Designing a minibinder for a putative RNA methylase

The starting design is an 80-residue minibinder whose first strand pairs with a strand of its target, a putative RNA methylase from Thermoprotei, while its two helices rest on neighbouring surfaces. Every structure and binding outcome here is computed, not measured.

Target: MSIKVPYVPTPTSVAMEIIKRTKPRPGEVIVDAGAGECNIVIEAARRFELIGLGIEKDPVLVKRCLERINAEGLRGRVYVAWGDIFQFNYSIADIVYLYLGTDVNKELAPILFSTLKRGARVVSHDFEIPGYKPTEVGSVKGPLRGHKYYLYIKT

Starting design: MITAEELVEELSDKNKPVLISEPDKDEDGTMPIYYIRKGNVEVVKINVKNLSDEEIRKLHDKILEAVKKGEKPEIKIKEE

Predicted structure:
Amino acid sequence: MSIKVPYVPTPTSVAMEIIKRTKPRPGEVIVDAGAGECNIVIEAARRFELIGLGIEKDPVLVKRCLERINAEGLRGRVYVAWGDIFQFNYSIADIVYLYLGTDVNKELAPILFSTLKRGARVVSHDFEIPGYKPTEVGSVKGPLRGHKYYLYIKT
Amino acid sequence: MITAEELVEELSDKNKPVLISEPDKDEDGTMPIYYIRKGNVEVVKINVKNLSDEEIRKLHDKILEAVKKGEKPEIKIKEE
């Protein structure tokens, strides 16, 4: 085959291994705060039989996300909130996936933990959440590096 | 099972409005947008198939501004 195959990113596979640490159960709700084109929330919904909600403020990315949800046949399973992760009520989430930054996590945490229901799990990719003690810290091997995760359970 | 209507009802706050969307059931390129106004779930459907990125940004700004004010979004060209 002489056709050059585009490099397929592996971040979704790493994200799935990280989300697996939250012990997802079918029918639970996962929120991806800052979902982009929704690659992660779509794959999590498919792999773990979850209901997905991506939060994204860029309407161009929201359009692309909806196109992907439709193409994957996930209407009724994955949704998009057009909005600011800091102006959101997280009470519906069983699982929250974060891949933000330590400073963003610090700003988000009071909103997130004040609205999450008891027993909800938050897993942060690479970055801890200042002021909160994780219940589990670990790493997942990616193709180019190890990826840390920090798991928190709302008490 | 959670519907778009149930999501927007659960997530909306009068000081922090939420816009919820999903792929349209019937029409490719149509974007249903669910929101709360005066305590009720409402939806506006907008065909974005032929809109540029710039046009989509302007449309979003109009919708969000109206919903923040508790007003019905006025999408004059594609709503009728």
């Amino acid at each position: 085959m002489s056709i050059k195959v585009p490099y397929v990113p592996t971040p979704t596979s790493v994200a799935m291994e990280i989300i697996k640490r939250t012990k997802p159960r079918p029918g639970e709700v996962i929120v991806d705060a800052g979902a982009g084109e929704c690659n992660i929330v779509i794959e999590a919904a498919r792999r773990f039989e979850l209901i997905g909600l991506g939060i994204e403020k860029d309407p161009v990315l929201v359009k692309r996300c909806l196109e992907r949800i439709n193409a994957e046949g996930l209407r009724g399973r994955v949704y998009v909130a057009w909005g600011d992760i800091f102006q959101f009520n997280y009470s519906i989430a069983d699982i929250v996936y974060l891949y933000l930054g330590t400073d963003v996590n610090k700003e988000l945490a009071p909103i997130l933990f004040s609205t999450l229901k008891r027993g909800a799990r938050v897993v942060s990719h690479d970055f801890e959440i200042p002021g909160y003690k994780p219940t589990e810290v670990g790493s997942v091997k990616g193709p180019l590096r190890g990826h840390k995760y920090y798991l928190y359970i709302k008490t | 099972m959670i519907t778009a209507e149930e999501l927007v009802e659960e997530l909306s706050d009068k000081n922090k409005p939420v816009l919820i969307s999903e792929p349209d059931k019937d029409e490719d390129g149509t974007m249903p947008i669910y929101y709360i106004r005066k305590g009720n779930v409402e939806v506006v459907k907008i065909n974005v198939k032929n809109l540029s990125d710039e046009e989509i940004r302007k449309l979003h700004d109009k919708i969000l501004e109206a919903v923040k004010k508790g007003e019905k979004p006025e999408i004059k060209i594609k709503e009728e």

Below, positions belong to the binder, and residues named by letter and number belong to the target. The binder's first strand runs along Y79 to W82, its first helix reaches F88 and I92, and its second lies by P59. Each variant is compared with the reference, the best design so far.

1. We try T to K at position 3, E to Q at 10, S to K at 21 and I to L at 33. The originals respectively graze Y79 and touch I92, L66 and W82. True or false: predicted binding weakens? True, greatly. No reliable pose emerges, so contacts cannot explain why.

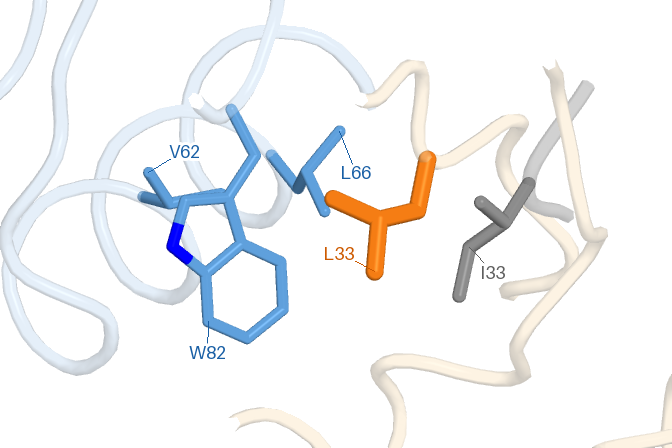
I to L at position 33, with the old side chain gray, the new one orange and target residues V62, L66 and W82 blue. Dashes in these pictures mark polar contacts in a single prediction; some don't hold up in repeat predictions, and the text doesn't count them.

2. Position 11 rests on F88 and I92, and 48 on K63. Is predicted binding better after L to Q at position 11 and V to D at 48, or not? It is far worse. Glutamine hydrogen-bonds to N89 but leaves I92, while aspartate stays against K63. A polar group probably suits the greasy F88 patch poorly.

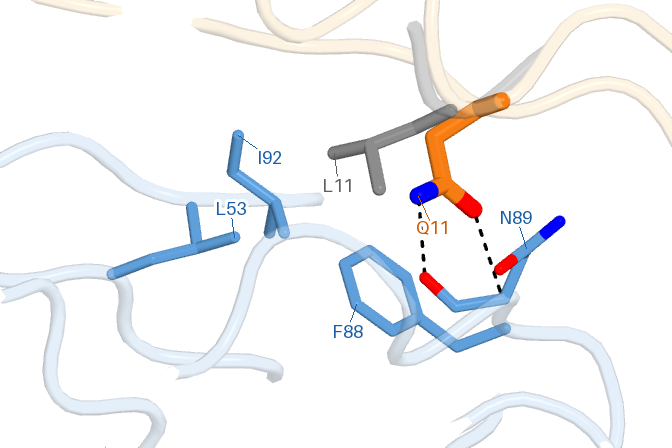
L to Q at position 11, beside F88, N89 and I92.

3. Position 1 grazes I51, 19 pairs with W82, 20 touches Y79 and A81, and 22 salt-bridges R75. Is binding lost with M to I at position 1, L to F at 19, I to M at 20 and E to Q at 22? Yes, predicted binding declines. Position 20 trades Y79 for L53 and the salt bridge disappears; either could matter.

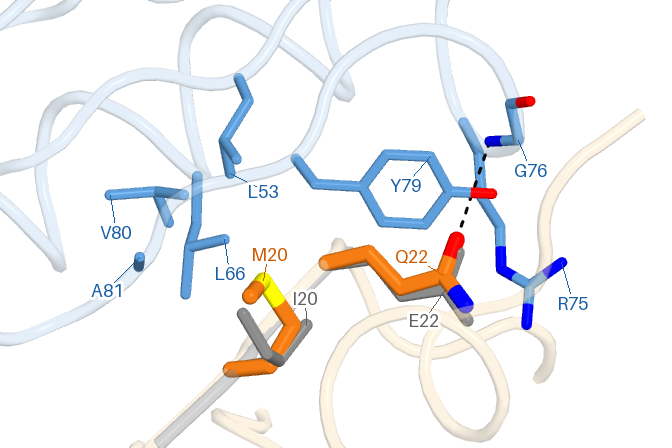
E to Q at position 22 and I to M at 20, near L53, R75 and Y79.

4. Next come S to A at position 21, which touches L66 and pairs with V80, and D to A at 53, which touches V60. True or false: binding weakens? False, it is predicted to strengthen, and this becomes the reference. Position 21 keeps its contacts, while 53 only brushes P59 and V60. Shedding polar groups beside nonpolar surfaces may help.

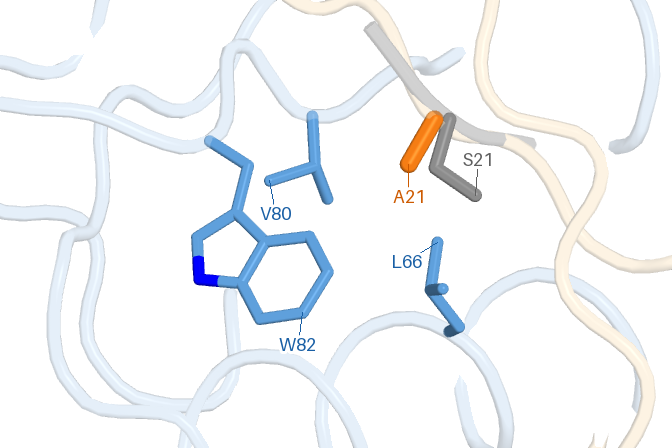
S to A at position 21, beside L66, V80 and W82.

5. Position 10 touches I92, 20 touches Y79 and A81, and 33 and 60 meet W82. Is binding better after E to V at position 10, I to V at 20, I to L at 33 and H to P at 60? No, the prediction is far worse. Position 20 loses A81, and proline gives up a hydrogen bond to W82 and may distort its helix.

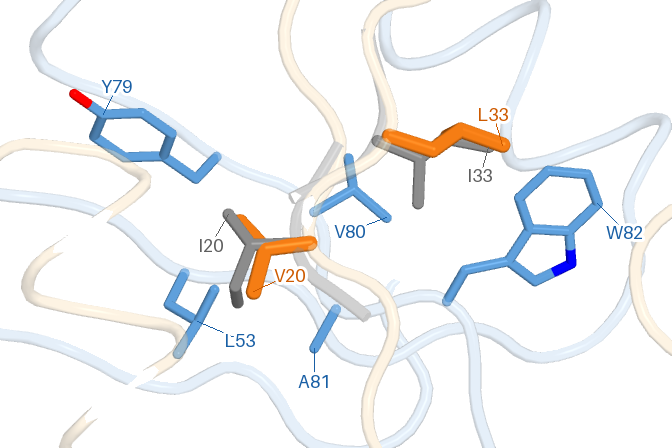
I to V at position 20 and I to L at 33, near Y79, A81 and W82.

6. Is binding lost with V to I at position 18, which touches F88, and D to E at 26, which has no lasting contact? Yes, modelled binding declines. Isoleucine still meets F88, while the loop around 26 gains a contact with N70 and loses one with R75. The cause is unclear.

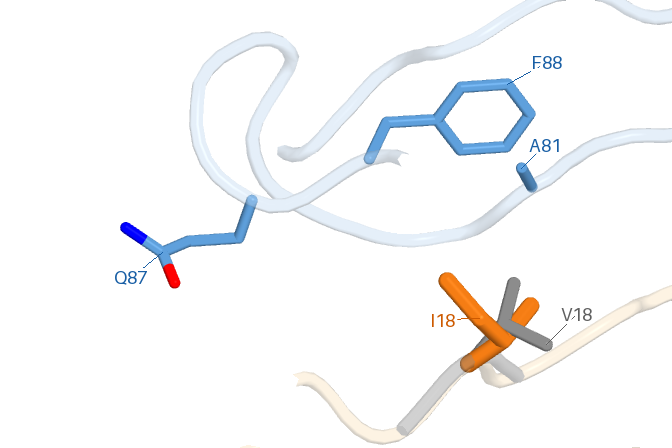
V to I at position 18, near A81, Q87 and F88.

7. We try E to A at position 10, L to V at 11, K to P at 14 and K to F at 16. Beforehand, 10 and 11 touch I92, 11 also F88, 14 nothing steadily, and 16 Q87. True or false: binding weakens? False, predicted binding strengthens, and all four replacements join the reference. Phenylalanine adds F88, and position 13 hydrogen-bonds to N89. Fuller hydrophobic cover may help, though no replacement is tested alone.

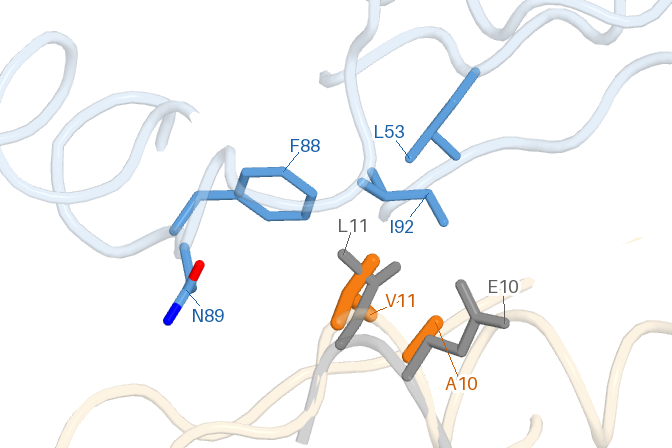
L to V at position 11 and E to A at 10, beside F88 and I92.

8. Is binding better after L to D at position 7, which lies on L53 and Y79, and H to W at 60, which hydrogen-bonds to W82? No, it is predicted to be far worse, with no dependable pose. Buried charge or excess bulk could be responsible.

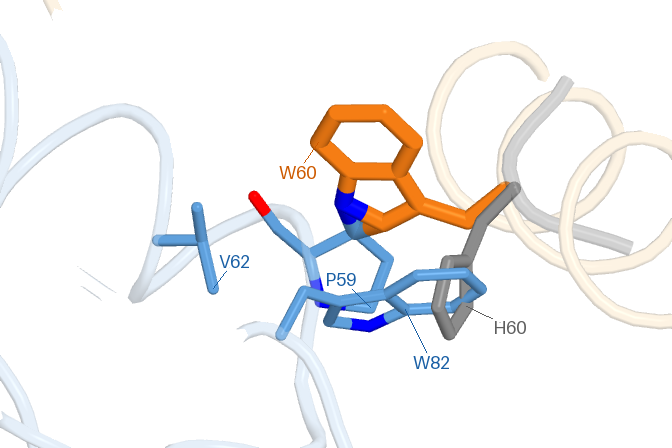
H to W at position 60, near P59, V62 and W82.

9. Is binding lost with A to K at position 10, against I92, and F to Y at 16, against Q87 and F88? No, predicted binding is roughly preserved, and the reference stays. Both keep their contacts, and tyrosine adds N89. Lysine's carbon chain and tyrosine's ring probably supply similar packing.

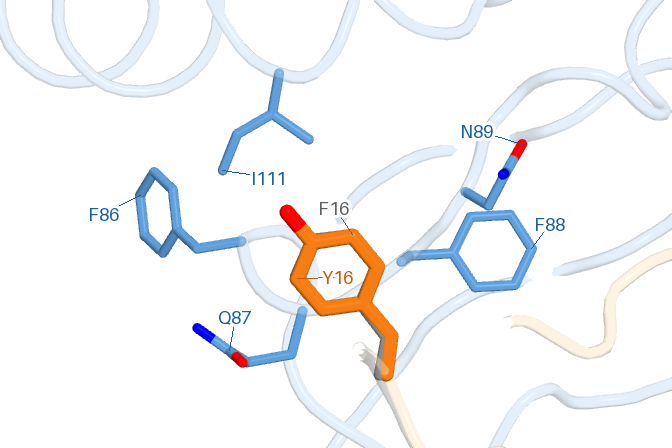
F to Y at position 16, beside Q87, F88 and N89.

10. Consider A to V at position 4, whose backbone hydrogen-bonds to Y79, and E to Y at 22, the partner of R75. True or false: binding weakens? True, as computed. Both still touch Y79, but that hydrogen bond and the salt bridge vanish. Tyrosine's new bond to G76 apparently cannot compensate.

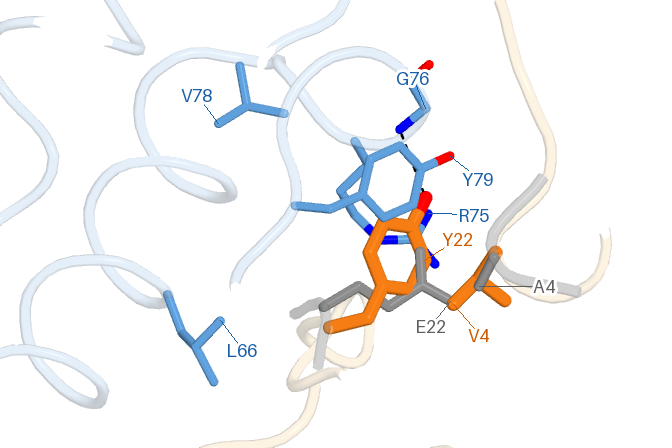
E to Y at position 22 and A to V at 4, near R75, G76 and Y79.

11. Position 2 contacts I51, G76 and Y79, and 10 contacts I92. Is binding better after I to L at position 2 and A to Q at 10, or not? Not better; the prediction is about unchanged, and the reference stays. Leucine keeps I51 and its backbone bond to Y79, and glutamine keeps I92, which seems sufficient.

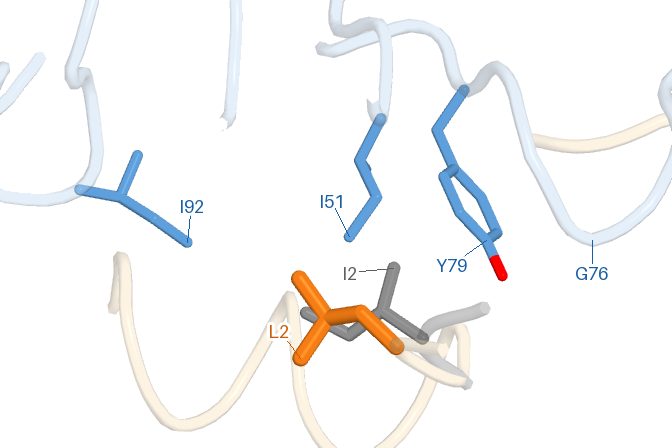
I to L at position 2, beside I51, G76 and Y79.

12. Is binding lost with I to V at position 20, on Y79 and A81, and A to M at 21, on L66? Yes, predicted binding falls sharply. Valine again misses A81, while methionine additionally reaches V62 and W82. Its bulk may crowd the paired strands.

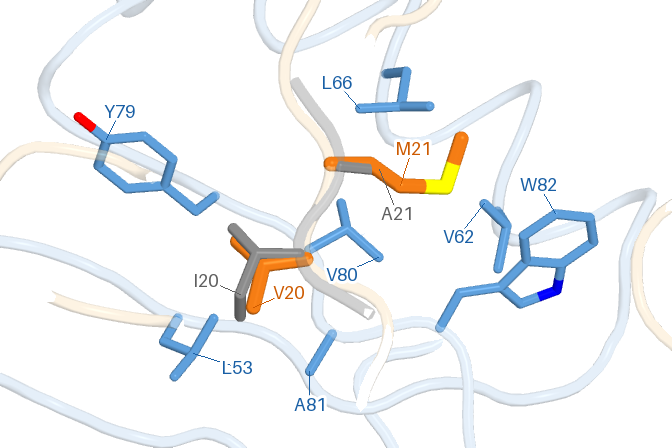
A to M at position 21 and I to V at 20, near L66, A81 and W82.

13. We try V to L at position 11, L to Y at 19, E to G at 22 and H to G at 60. Position 11 touches F88 and I92, 19 and 60 bond to W82, and 22 to R75. True or false: binding weakens? True, steeply in the prediction. Leucine and tyrosine keep their partners, but the glycines scarcely reach the target, probably sacrificing both contact and rigidity.

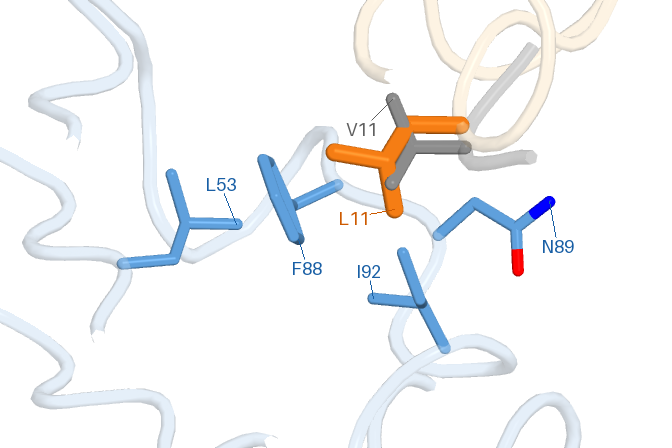
V to L at position 11, beside L53, F88 and I92.

14. Is binding better after D to E at position 13, bonded to N89, and I to T at 20, on Y79 and A81? No, computed binding is far worse. Glutamate retains N89, but threonine loses A81, suggesting it is too small or too polar here.

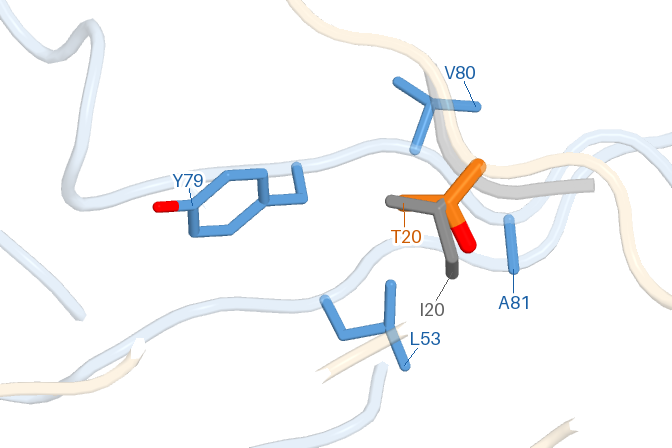
I to T at position 20, near L53, Y79 and A81.

15. Is binding lost with F to L at position 16, on Q87 and F88, and A to K at 53, which skims P59 and V60? Yes, predicted binding drops heavily, leaving no trustworthy pose. Losing the ring or adding a long charged side chain might explain it.

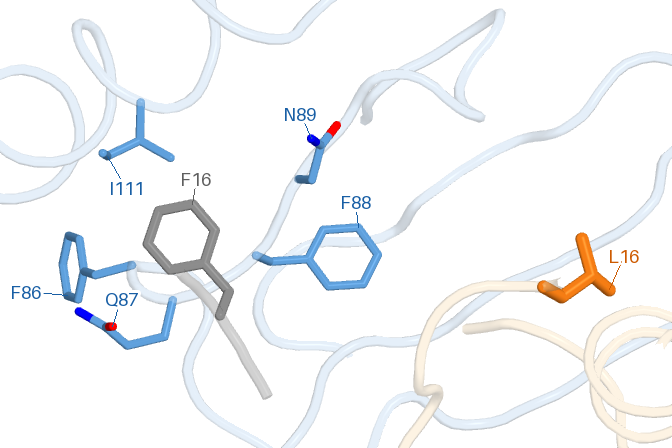
F to L at position 16, laid onto the reference's pose near Q87 and F88.

16. Take I to V at position 2, which contacts I51, G76 and Y79, with E to Y at 22, which salt-bridges R75. True or false: binding weakens? True, by a large predicted margin. The salt bridge disappears again, and valine loses its G76 bond and Y79 packing. Leucine lost those harmlessly, so the missing charge or valine's smaller size seems a likelier cause.

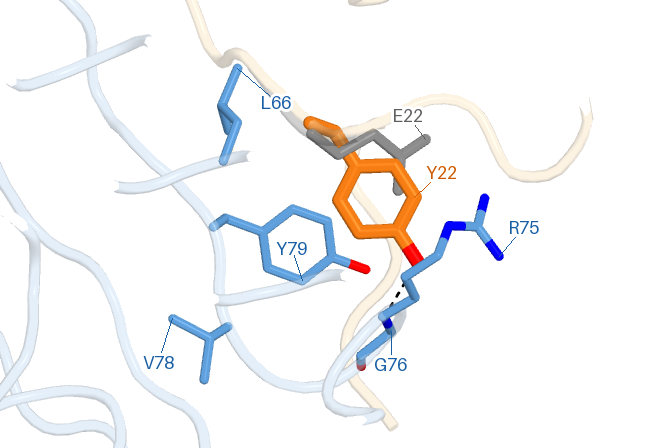
E to Y at position 22, beside R75, G76 and Y79.

17. Position 23 nestles among L66, I69, N70 and R75, and 48 touches K63. Is binding better after P to F at position 23 and V to E at 48, or not? It is predicted to be far worse. Glutamate gains a salt bridge to K63, but phenylalanine leaves L66 and I69, probably because it cannot fit where proline sits.

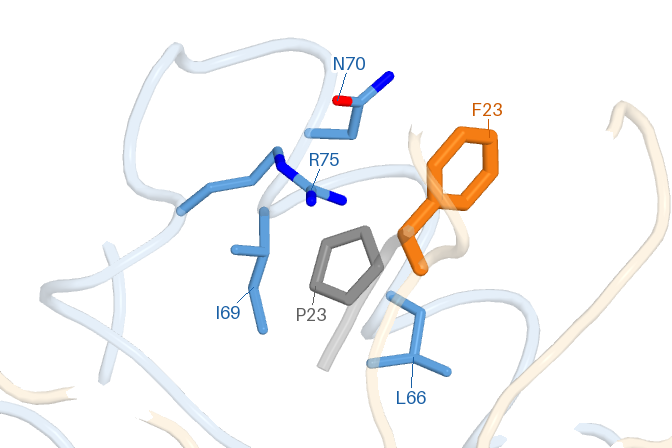
P to F at position 23, near L66, I69, N70 and R75.

The best design is variant 7, predicted to bind far better than the start, with a confidently modelled interface. It carries alanine at positions 10, 21 and 53, valine at 11, proline at 14 and phenylalanine at 16.

Final design: MITAEELVEAVSDPNFPVLIAEPDKDEDGTMPIYYIRKGNVEVVKINVKNLSAEEIRKLHDKILEAVKKGEKPEIKIKEE

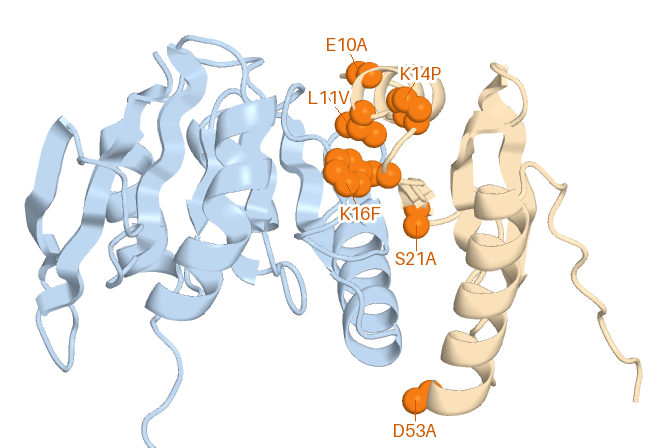
The final complex, with the target pale blue, the binder pale orange and side chains that differ from the start as orange spheres.

What does this target want? Since replacements always came in groups, each preference is an inference. The predictions favor a strand whose backbone pairs with W82 and V80 through positions 19 and 21. They favor isoleucine at 20 spanning Y79 and A81, a small residue at 21, glutamate at 22 for R75, and compact proline at 23. Around this core, they favor hydrophobic side chains at 2, 7 and 11, an aromatic ring at 16 against F88, alanine at 53, and histidine at 60 against W82. Position 10 accepts alanine, lysine or glutamine.

The predictions disfavor polar groups at 7, 11 or 20, bulk at 21 or 23, and removing the charge at 22. A new hydrogen bond or salt bridge is not expected to make up for disturbed packing on this largely hydrophobic surface.